# Antibody Fv design against a homing endonuclease LAGLIDADG domain-containing protein

Target, from unclassified Caudoviricetes (possibly one domain of the protein): MERVIKTVSFFLKCQGAKDFSINQRNNILYVSCSDKKDAIRELYDFIRFDYNPYHKNVLIPTLKNDFLLSIEVKQ

Starting Fv, numbered sequentially along each chain: VH: QVQLQQSGAELMKPGASVKISCKSTGYTGEWSFVEWIKQRPGHGLEWIGEILPFKGMANYNEKFKGKATFTADTSSNTAYMQLSSLTFEDSAVYYCARDNGDTDSAPMEYWGQGTSVTVSS VL: DIVMTQSPSSLSASLGGRVTITCKASQDVRNNLGWYQHRPGKGPRLLIHYANRLHPGIPSRFSGGGSGRDYSFNISNLEPEDIATYYCLQEFGTPTFGGGTKLEIK

A model of the two together, with the target as the first chain:
Amino acid sequence: MERVIKTVSFFLKCQGAKDFSINQRNNILYVSCSDKKDAIRELYDFIRFDYNPYHKNVLIPTLKNDFLLSIEVKQ
Amino acid sequence: QVQLQQSGAELMKPGASVKISCKSTGYTGEWSFVEWIKQRPGHGLEWIGEILPFKGMANYNEKFKGKATFTADTSSNTAYMQLSSLTFEDSAVYYCARDNGDTDSAPMEYWGQGTSVTVSS
Amino acid sequence: DIVMTQSPSSLSASLGGRVTITCKASQDVRNNLGWYQHRPGKGPRLLIHYANRLHPGIPSRFSGGGSGRDYSFNISNLEPEDIATYYCLQEFGTPTFGGGTKLEIK
Repeated sequence: MERVIKTVSFFLKCQGAKDFSINQRNNILYVSCSDKKDAIRELYDFIRFDYNPYHKNVLIPTLKNDFLLSIEVKQ
Repeated sequence: QVQLQQSGAELMKPGASVKISCKSTGYTGEWSFVEWIKQRPGHGLEWIGEILPFKGMANYNEKFKGKATFTADTSSNTAYMQLSSLTFEDSAVYYCARDNGDTDSAPMEYWGQGTSVTVSS
Repeated sequence: DIVMTQSPSSLSASLGGRVTITCKASQDVRNNLGWYQHRPGKGPRLLIHYANRLHPGIPSRFSGGGSGRDYSFNISNLEPEDIATYYCLQEFGTPTFGGGTKLEIK
């Protein structure tokens, strides 16, 4: 979970986001960002197409709205 | 086990640029980050920023934007930091640190030996 | 930036003794805190990550604890090779280090 949080945070910072939050509830991360246009949509695509944390976990992103993404980490 | 070997000490004049290398040996996965840290006597340790070599993406501490530039050559497993427009305040020991990219690896798990940069007129 | 206040800045202790070093964060870092050993002439070495997880290969006489804003680090059964400067590091936000603790052994 910590590695996913780091990678998500890194991606958002690279997109220029400065005010975002990542909140964990059980195996789900809730990522919110409103200070950078399209950052959440770009993160959604990044998780779907690029970020594949290899050995154990499946990441299932769900776009809640333009400013909120959930990421379920399945075993 | 990952080992990091940094380039040697540099003696530089104000206004010049310097490029420090950090070569990794051992296993590093695609999602391994390379971190850069400055240690100046009397100022503690400061995080400069990080690069994800696989994607060529870098994130800089705001304080070091315009001063530091990160690059990486994945074929040689070598990361680079360039410091531009050197001043006396850039005199420090610079470290690289890294993880192996596994989902359970600790951040800044492996460190280089440090590179001393001395800026004097 | 999250400020890490590390105490003490220096200490002296006897071989076989025990020392405690603390770091207080300016905000909750949710256990995203590591402890590092920096011996003269060498690069830093990771001892503890995620507040209390001993890194593989590190002797069990090193330990960490705490949560929220308040974290502690202990060395028991001090040995001569423990002469070093110790740092905490938080990575919840932009990474920031504590000011360091220089340990000397009498």

All structures and outcomes here come from computation, and no affinity was measured.

## Round 1: VH K55N

VH K55N was predicted to weaken binding sharply. Lys55 in CDR-H2 had formed a salt bridge with target Asp50, whereas the shorter, neutral asparagine made no stable contact. Losing that charge pair probably explained much of the drop, and the starting design remained the reference.

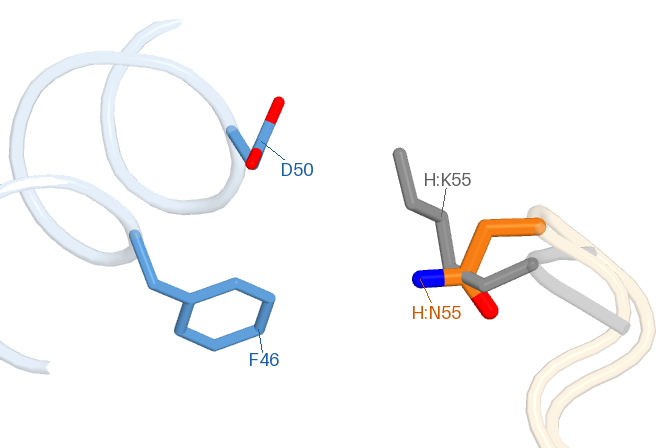
VH K55N near target Phe46 and Asp50, with the old side chain in gray, the new one in orange and target residues in blue. The close-ups each come from a single predicted structure, whose polar contacts are dashed; a bond that most other predictions lack is treated as absent in the text.

## Round 2: VH G101R and VL Y50S

Computed binding went down with VH G101R and VL Y50S, so neither was kept. Gly101 in CDR-H3 had only grazed target Tyr54, while arginine packed against target Arg3 and made a backbone hydrogen bond to it. In CDR-L2, serine gave up most of Tyr50's packing on target Glu2. Either that loss or the meeting of two positive side chains could have been responsible.

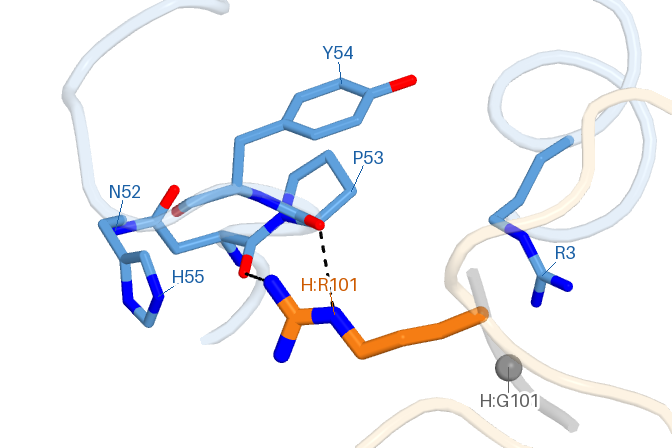
VH G101R with target Arg3, Asn52, Pro53, Tyr54 and His55.

## Round 3: VH D102S

With VH D102S, the modelled interaction got weaker and the mutation was dropped. Serine preserved this CDR-H3 position's backbone hydrogen bond to target Arg3, although VH Ser105 lost its own bond to that residue. Removing a negative charge near the arginine may have mattered, but the contacts gave no clear explanation.

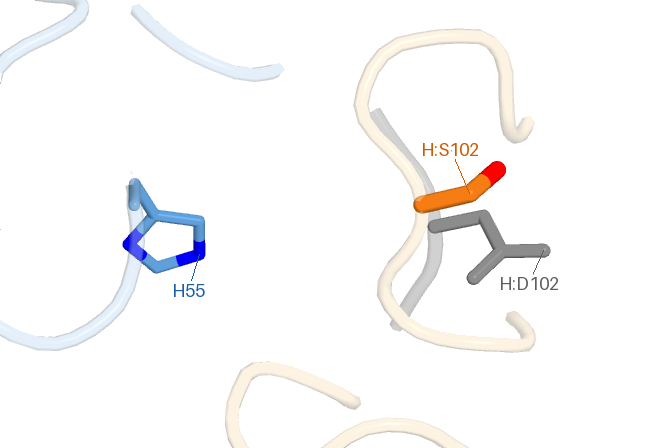
VH D102S beside target His55.

## Round 4: VH N59D and VL F92G

Together, VH N59D and VL F92G were predicted to strengthen binding, and this design became the reference. Asp59 in CDR-H2 packed on target Phe10 and Lys13 just as asparagine had. A negative charge beside the lysine was plausibly helpful, though no salt bridge appeared. VL position 92 in CDR-L3 had no lasting target contact before or after, and neither mutation could be credited alone.

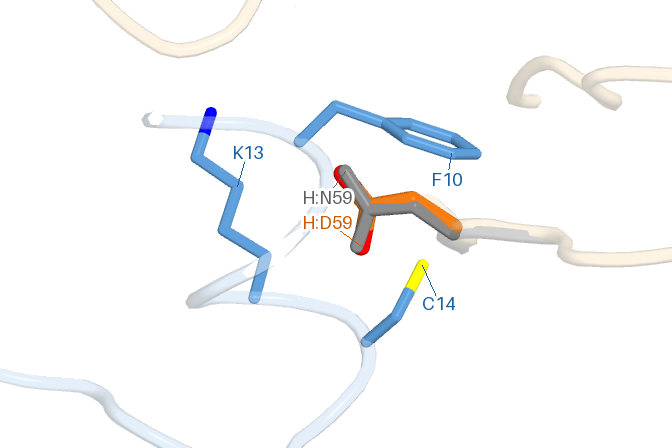
VH N59D with target Phe10, Lys13 and Cys14.

## Round 5: VL Y50E

VL Y50E was computed to be unfavorable and was discarded. Glutamate still packed on target Glu2, as tyrosine had, but brought a like charge close to it. The salt bridge from VL Arg53 to Glu2 also disappeared. Repulsion between the acids was the likely cause.

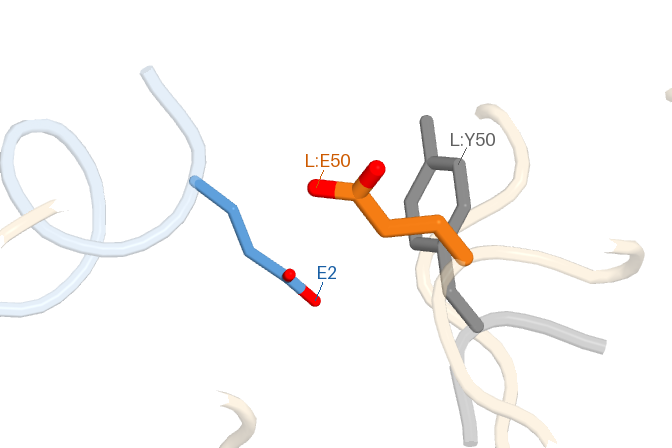
VL Y50E beside target Glu2.

## Round 6: VH T28S

Predicted affinity was essentially unchanged by VH T28S. Neither threonine nor serine at this CDR-H1 position engaged the target consistently, so the missing methyl group apparently mattered little. The reference kept threonine.

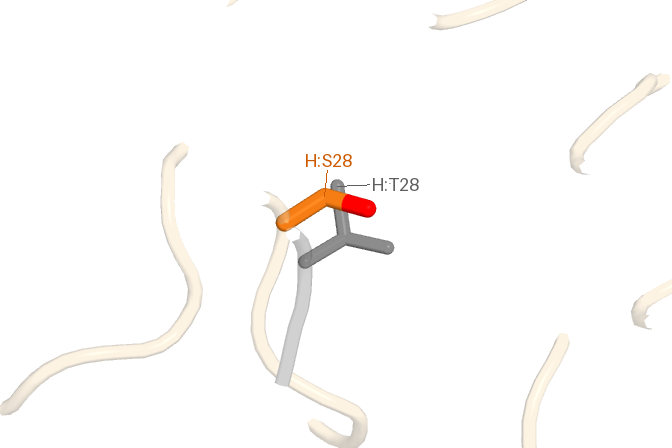
VH T28S, with no target residue close enough to be drawn.

## Round 7: VH F33N, VH T103I and VL Y50I

The combination of VH F33N, VH T103I and VL Y50I lowered predicted affinity and was not carried forward. Phe33 in CDR-H1 had packed on target Lys6 and Phe10, but asparagine reached only Phe10. Ile103 in CDR-H3 packed on target Val4 and His55, where threonine had just brushed Arg3, and VL Ile50 maintained the packing on Glu2.

VH Asp102 and Ser105 also lost their hydrogen bonds to Arg3. The new hydrophobic contacts may have been too little to offset those losses and the removal of the aromatic rings.

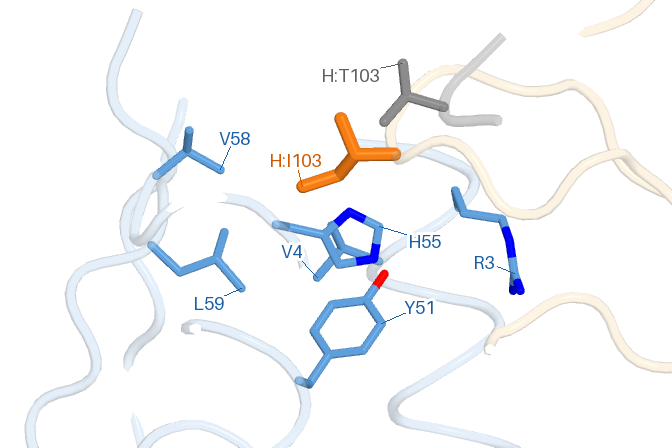
VH T103I with target Arg3, Val4, Tyr51, His55, Val58 and Leu59.

## Round 8: VH M57I and VH G101A

Computed binding fell steeply with VH M57I and VH G101A, leaving the reference as it was. Met57 in CDR-H2 had lain across target Phe10, Phe11 and Cys14, and the shorter, branched isoleucine missed Phe11. Ala101 gained packing and a backbone hydrogen bond at target Arg3, which glycine had hardly touched.

As with G101R, VH Asn100 replaced Asp102 as a backbone partner of Arg3, suggesting that a side chain at position 101 shifted the loop. Either mutation could have done the damage.

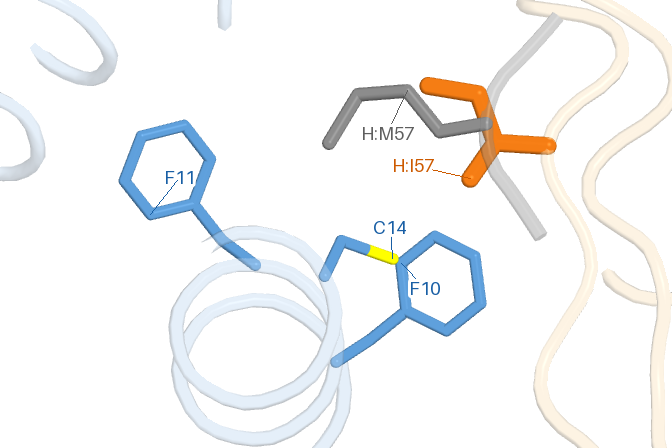
VH M57I with target Phe10, Phe11 and Cys14.

## Round 9: VH E50D

VH E50D made the modelled interaction much weaker and was rejected. Aspartate at this CDR-H2 position retained both the salt bridge with target Lys6 and the packing on Phe10. Elsewhere, VH Met57 lost target Phe11 and VH Ser105 lost its bond to Arg3. The shorter acid may have preserved its bridge only by shifting the surrounding interface.

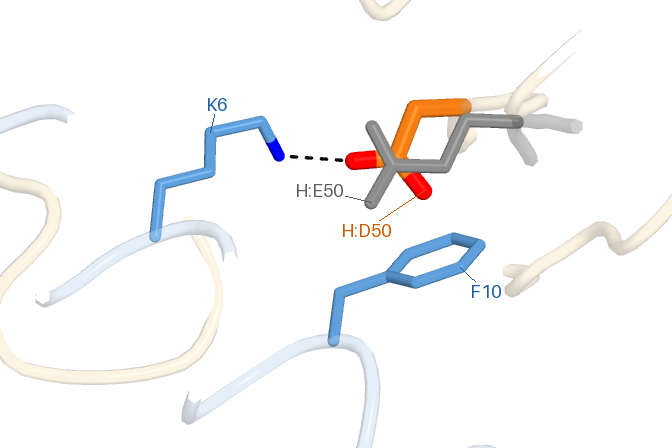
VH E50D with target Lys6 and Phe10.

## Round 10: VH F54A

Predicted affinity was higher with VH F54A, which joined the reference. Neither side chain at this CDR-H2 position held a contact with the target. However, VH Phe33 gained packing on target Thr7, and VH Lys55 on target Phe46. Removing the bulky ring perhaps let these residues settle closer.

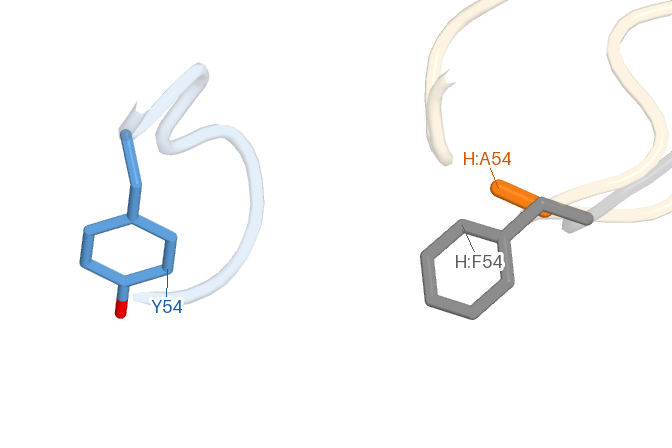
VH F54A near target Tyr54.

## Round 11: VL E91P

VL E91P was predicted to weaken binding, so glutamate stayed. Glu91 in CDR-L3 had touched target Lys6 only lightly, and proline lost even that. VH Phe33 also came off target Thr7, although VH Asp59 gained a salt bridge with Lys13. The lost charge near Lys6 or proline's constraint on the backbone might account for the result.

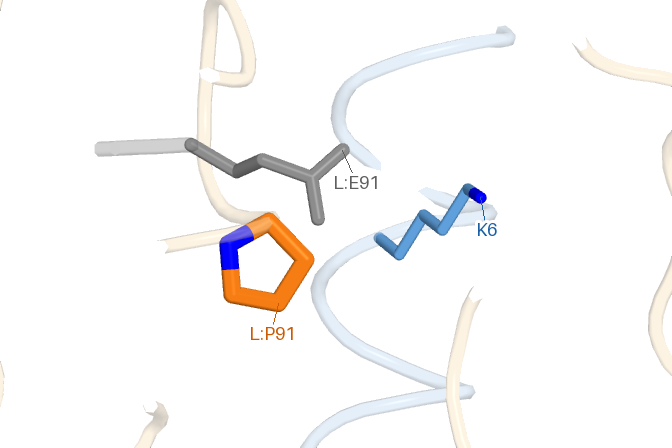
VL E91P near target Lys6.

## Round 12: VH E35F, L52I and D59K

VH E35F, L52I and D59K were computed to be strongly unfavorable as a set, and none was retained. Phenylalanine removed the salt bridge between Glu35 in CDR-H1 and target Lys6, leaving only a glancing contact with Arg3. Ile52 in CDR-H2 packed on target Phe10 as leucine had. Lys59 kept Phe10 but lost Lys13, whose charge it now shared.

VH Trp31 also lost its packing on target Asp50 and Tyr51. Poorer charge matching was a likely cause, though the mutations were not tested separately.

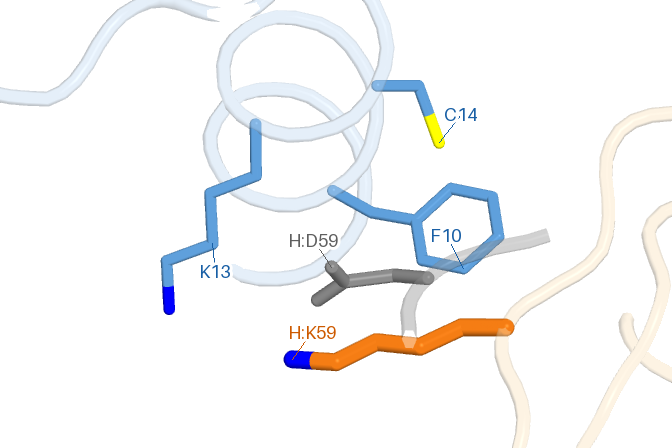
VH D59K with target Phe10, Lys13 and Cys14.

## Round 13: VH D99Y and VL R53H

Predicted affinity was far lower with VH D99Y and VL R53H, and both were set aside. Asp99 in CDR-H3 had packed against target Arg3 and formed a salt bridge with it, whereas tyrosine scarcely reached it. In CDR-L2, histidine lost the salt bridge from Arg53 to target Glu2. Breaking charge pairs on adjacent target residues probably drove the decline, in unknown shares.

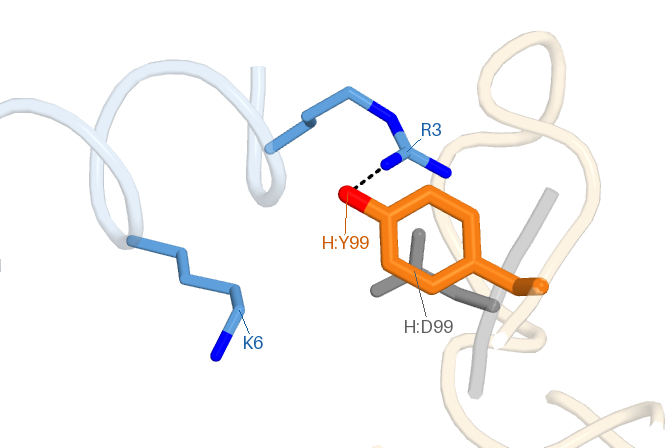
VH D99Y with target Arg3 and Lys6.

## Round 14: VH Y27D, G29S and M57E

With VH Y27D, G29S and M57E, computed binding dropped heavily and the reference stood. The complex could not be modelled with confidence, so the new contacts were unknown. Tyr27 and Gly29 in CDR-H1 had made no regular target contact, while Met57 had covered target Phe10, Phe11 and Cys14. A charge would be expected to suit that hydrophobic patch poorly, but the other mutations might also have disturbed CDR-H1.

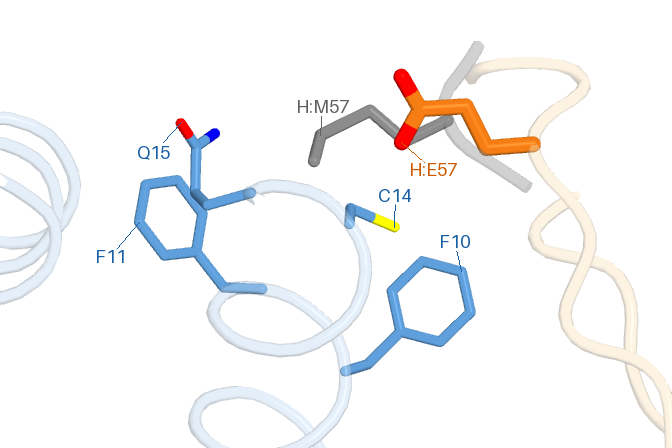
VH M57E with target Phe10, Phe11, Cys14 and Gln15.

## Round 15: VH A106I, VH P107A and VL G92Y

The modelled interaction got stronger with VH A106I, VH P107A and VL G92Y, and all three were kept. Ile106 in CDR-H3 packed on target Glu2, Arg3 and Lys6, where alanine had made no stable contact. Ala107 gave up proline's faint touch on Lys6, and VL Tyr92, like glycine, did not engage the target.

VH Asp104 gained packing on target Met1 and a hydrogen bond to the Glu2 backbone, while VH Asp99 lost its packing on Arg3 but kept the salt bridge. Isoleucine covering the aliphatic parts of the charged side chains was a plausible source of the gain, although no variant isolated it.

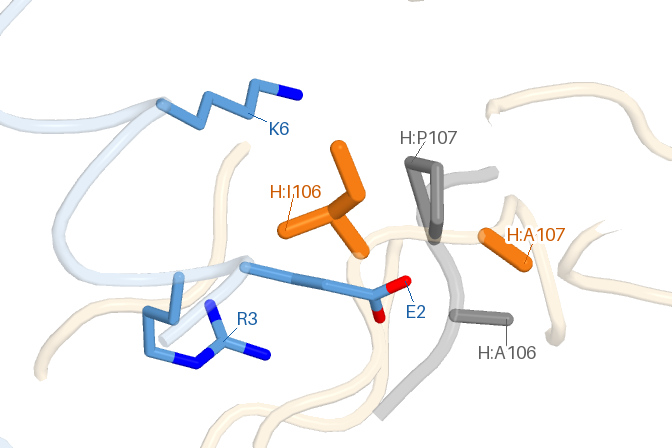
VH A106I and P107A with target Glu2, Arg3 and Lys6.

## Final design

The round 15 design was the best overall, with a confidently modelled interface and much higher predicted affinity than the start. It carried VH F54A, N59D, A106I and P107A, plus VL F92Y.

Final sequences: VH: QVQLQQSGAELMKPGASVKISCKSTGYTGEWSFVEWIKQRPGHGLEWIGEILPAKGMADYNEKFKGKATFTADTSSNTAYMQLSSLTFEDSAVYYCARDNGDTDSIAMEYWGQGTSVTVSS VL: DIVMTQSPSSLSASLGGRVTITCKASQDVRNNLGWYQHRPGKGPRLLIHYANRLHPGIPSRFSGGGSGRDYSFNISNLEPEDIATYYCLQEYGTPTFGGGTKLEIK

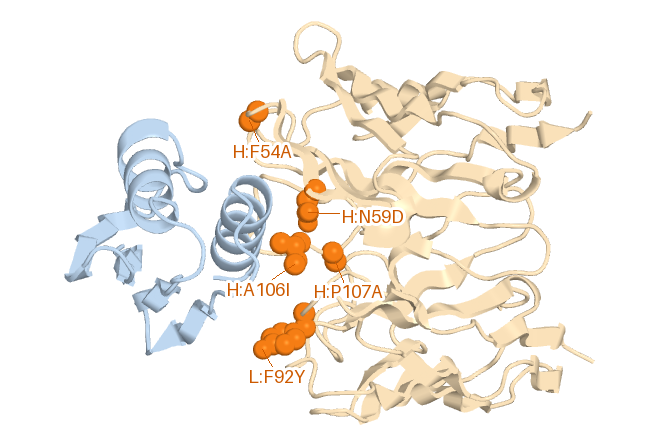
The final complex, with the target in pale blue, the binder in pale orange and side chains that differ from the start as orange spheres.

## What the predictions favor

The predictions favor matching the charges on the target's helices: VH Asp99 for Arg3, VH Glu35 and Glu50 for Lys6, and VH Lys55 for Asp50. Single mutations support lysine at VH 55 and the full length of glutamate at VH 50. Evidence for the other pairs, and for VH Asp59 near target Lys13, comes from combined mutations.

The modelled packing calls for hydrophobic side chains at VH Phe33, Leu52 and Met57 around target Phe10, with methionine also reaching Phe11 and Cys14. VH Trp31, which was never varied, supplies a large ring against target Phe46, Asp50, Tyr51 and Pro53. Around target Glu2 and Arg3, the preferred design combines VH Ile106, VL Tyr50 and backbone hydrogen bonds from CDR-H3, and retains VH Gly101 and Asp102. A small side chain is favored at VH 54.

The predictions argue against an acid at VL 50, proline at VL 91 and mutations that break the salt bridges. More tentatively, they disfavor a charge at VH 57 or lysine at VH 59.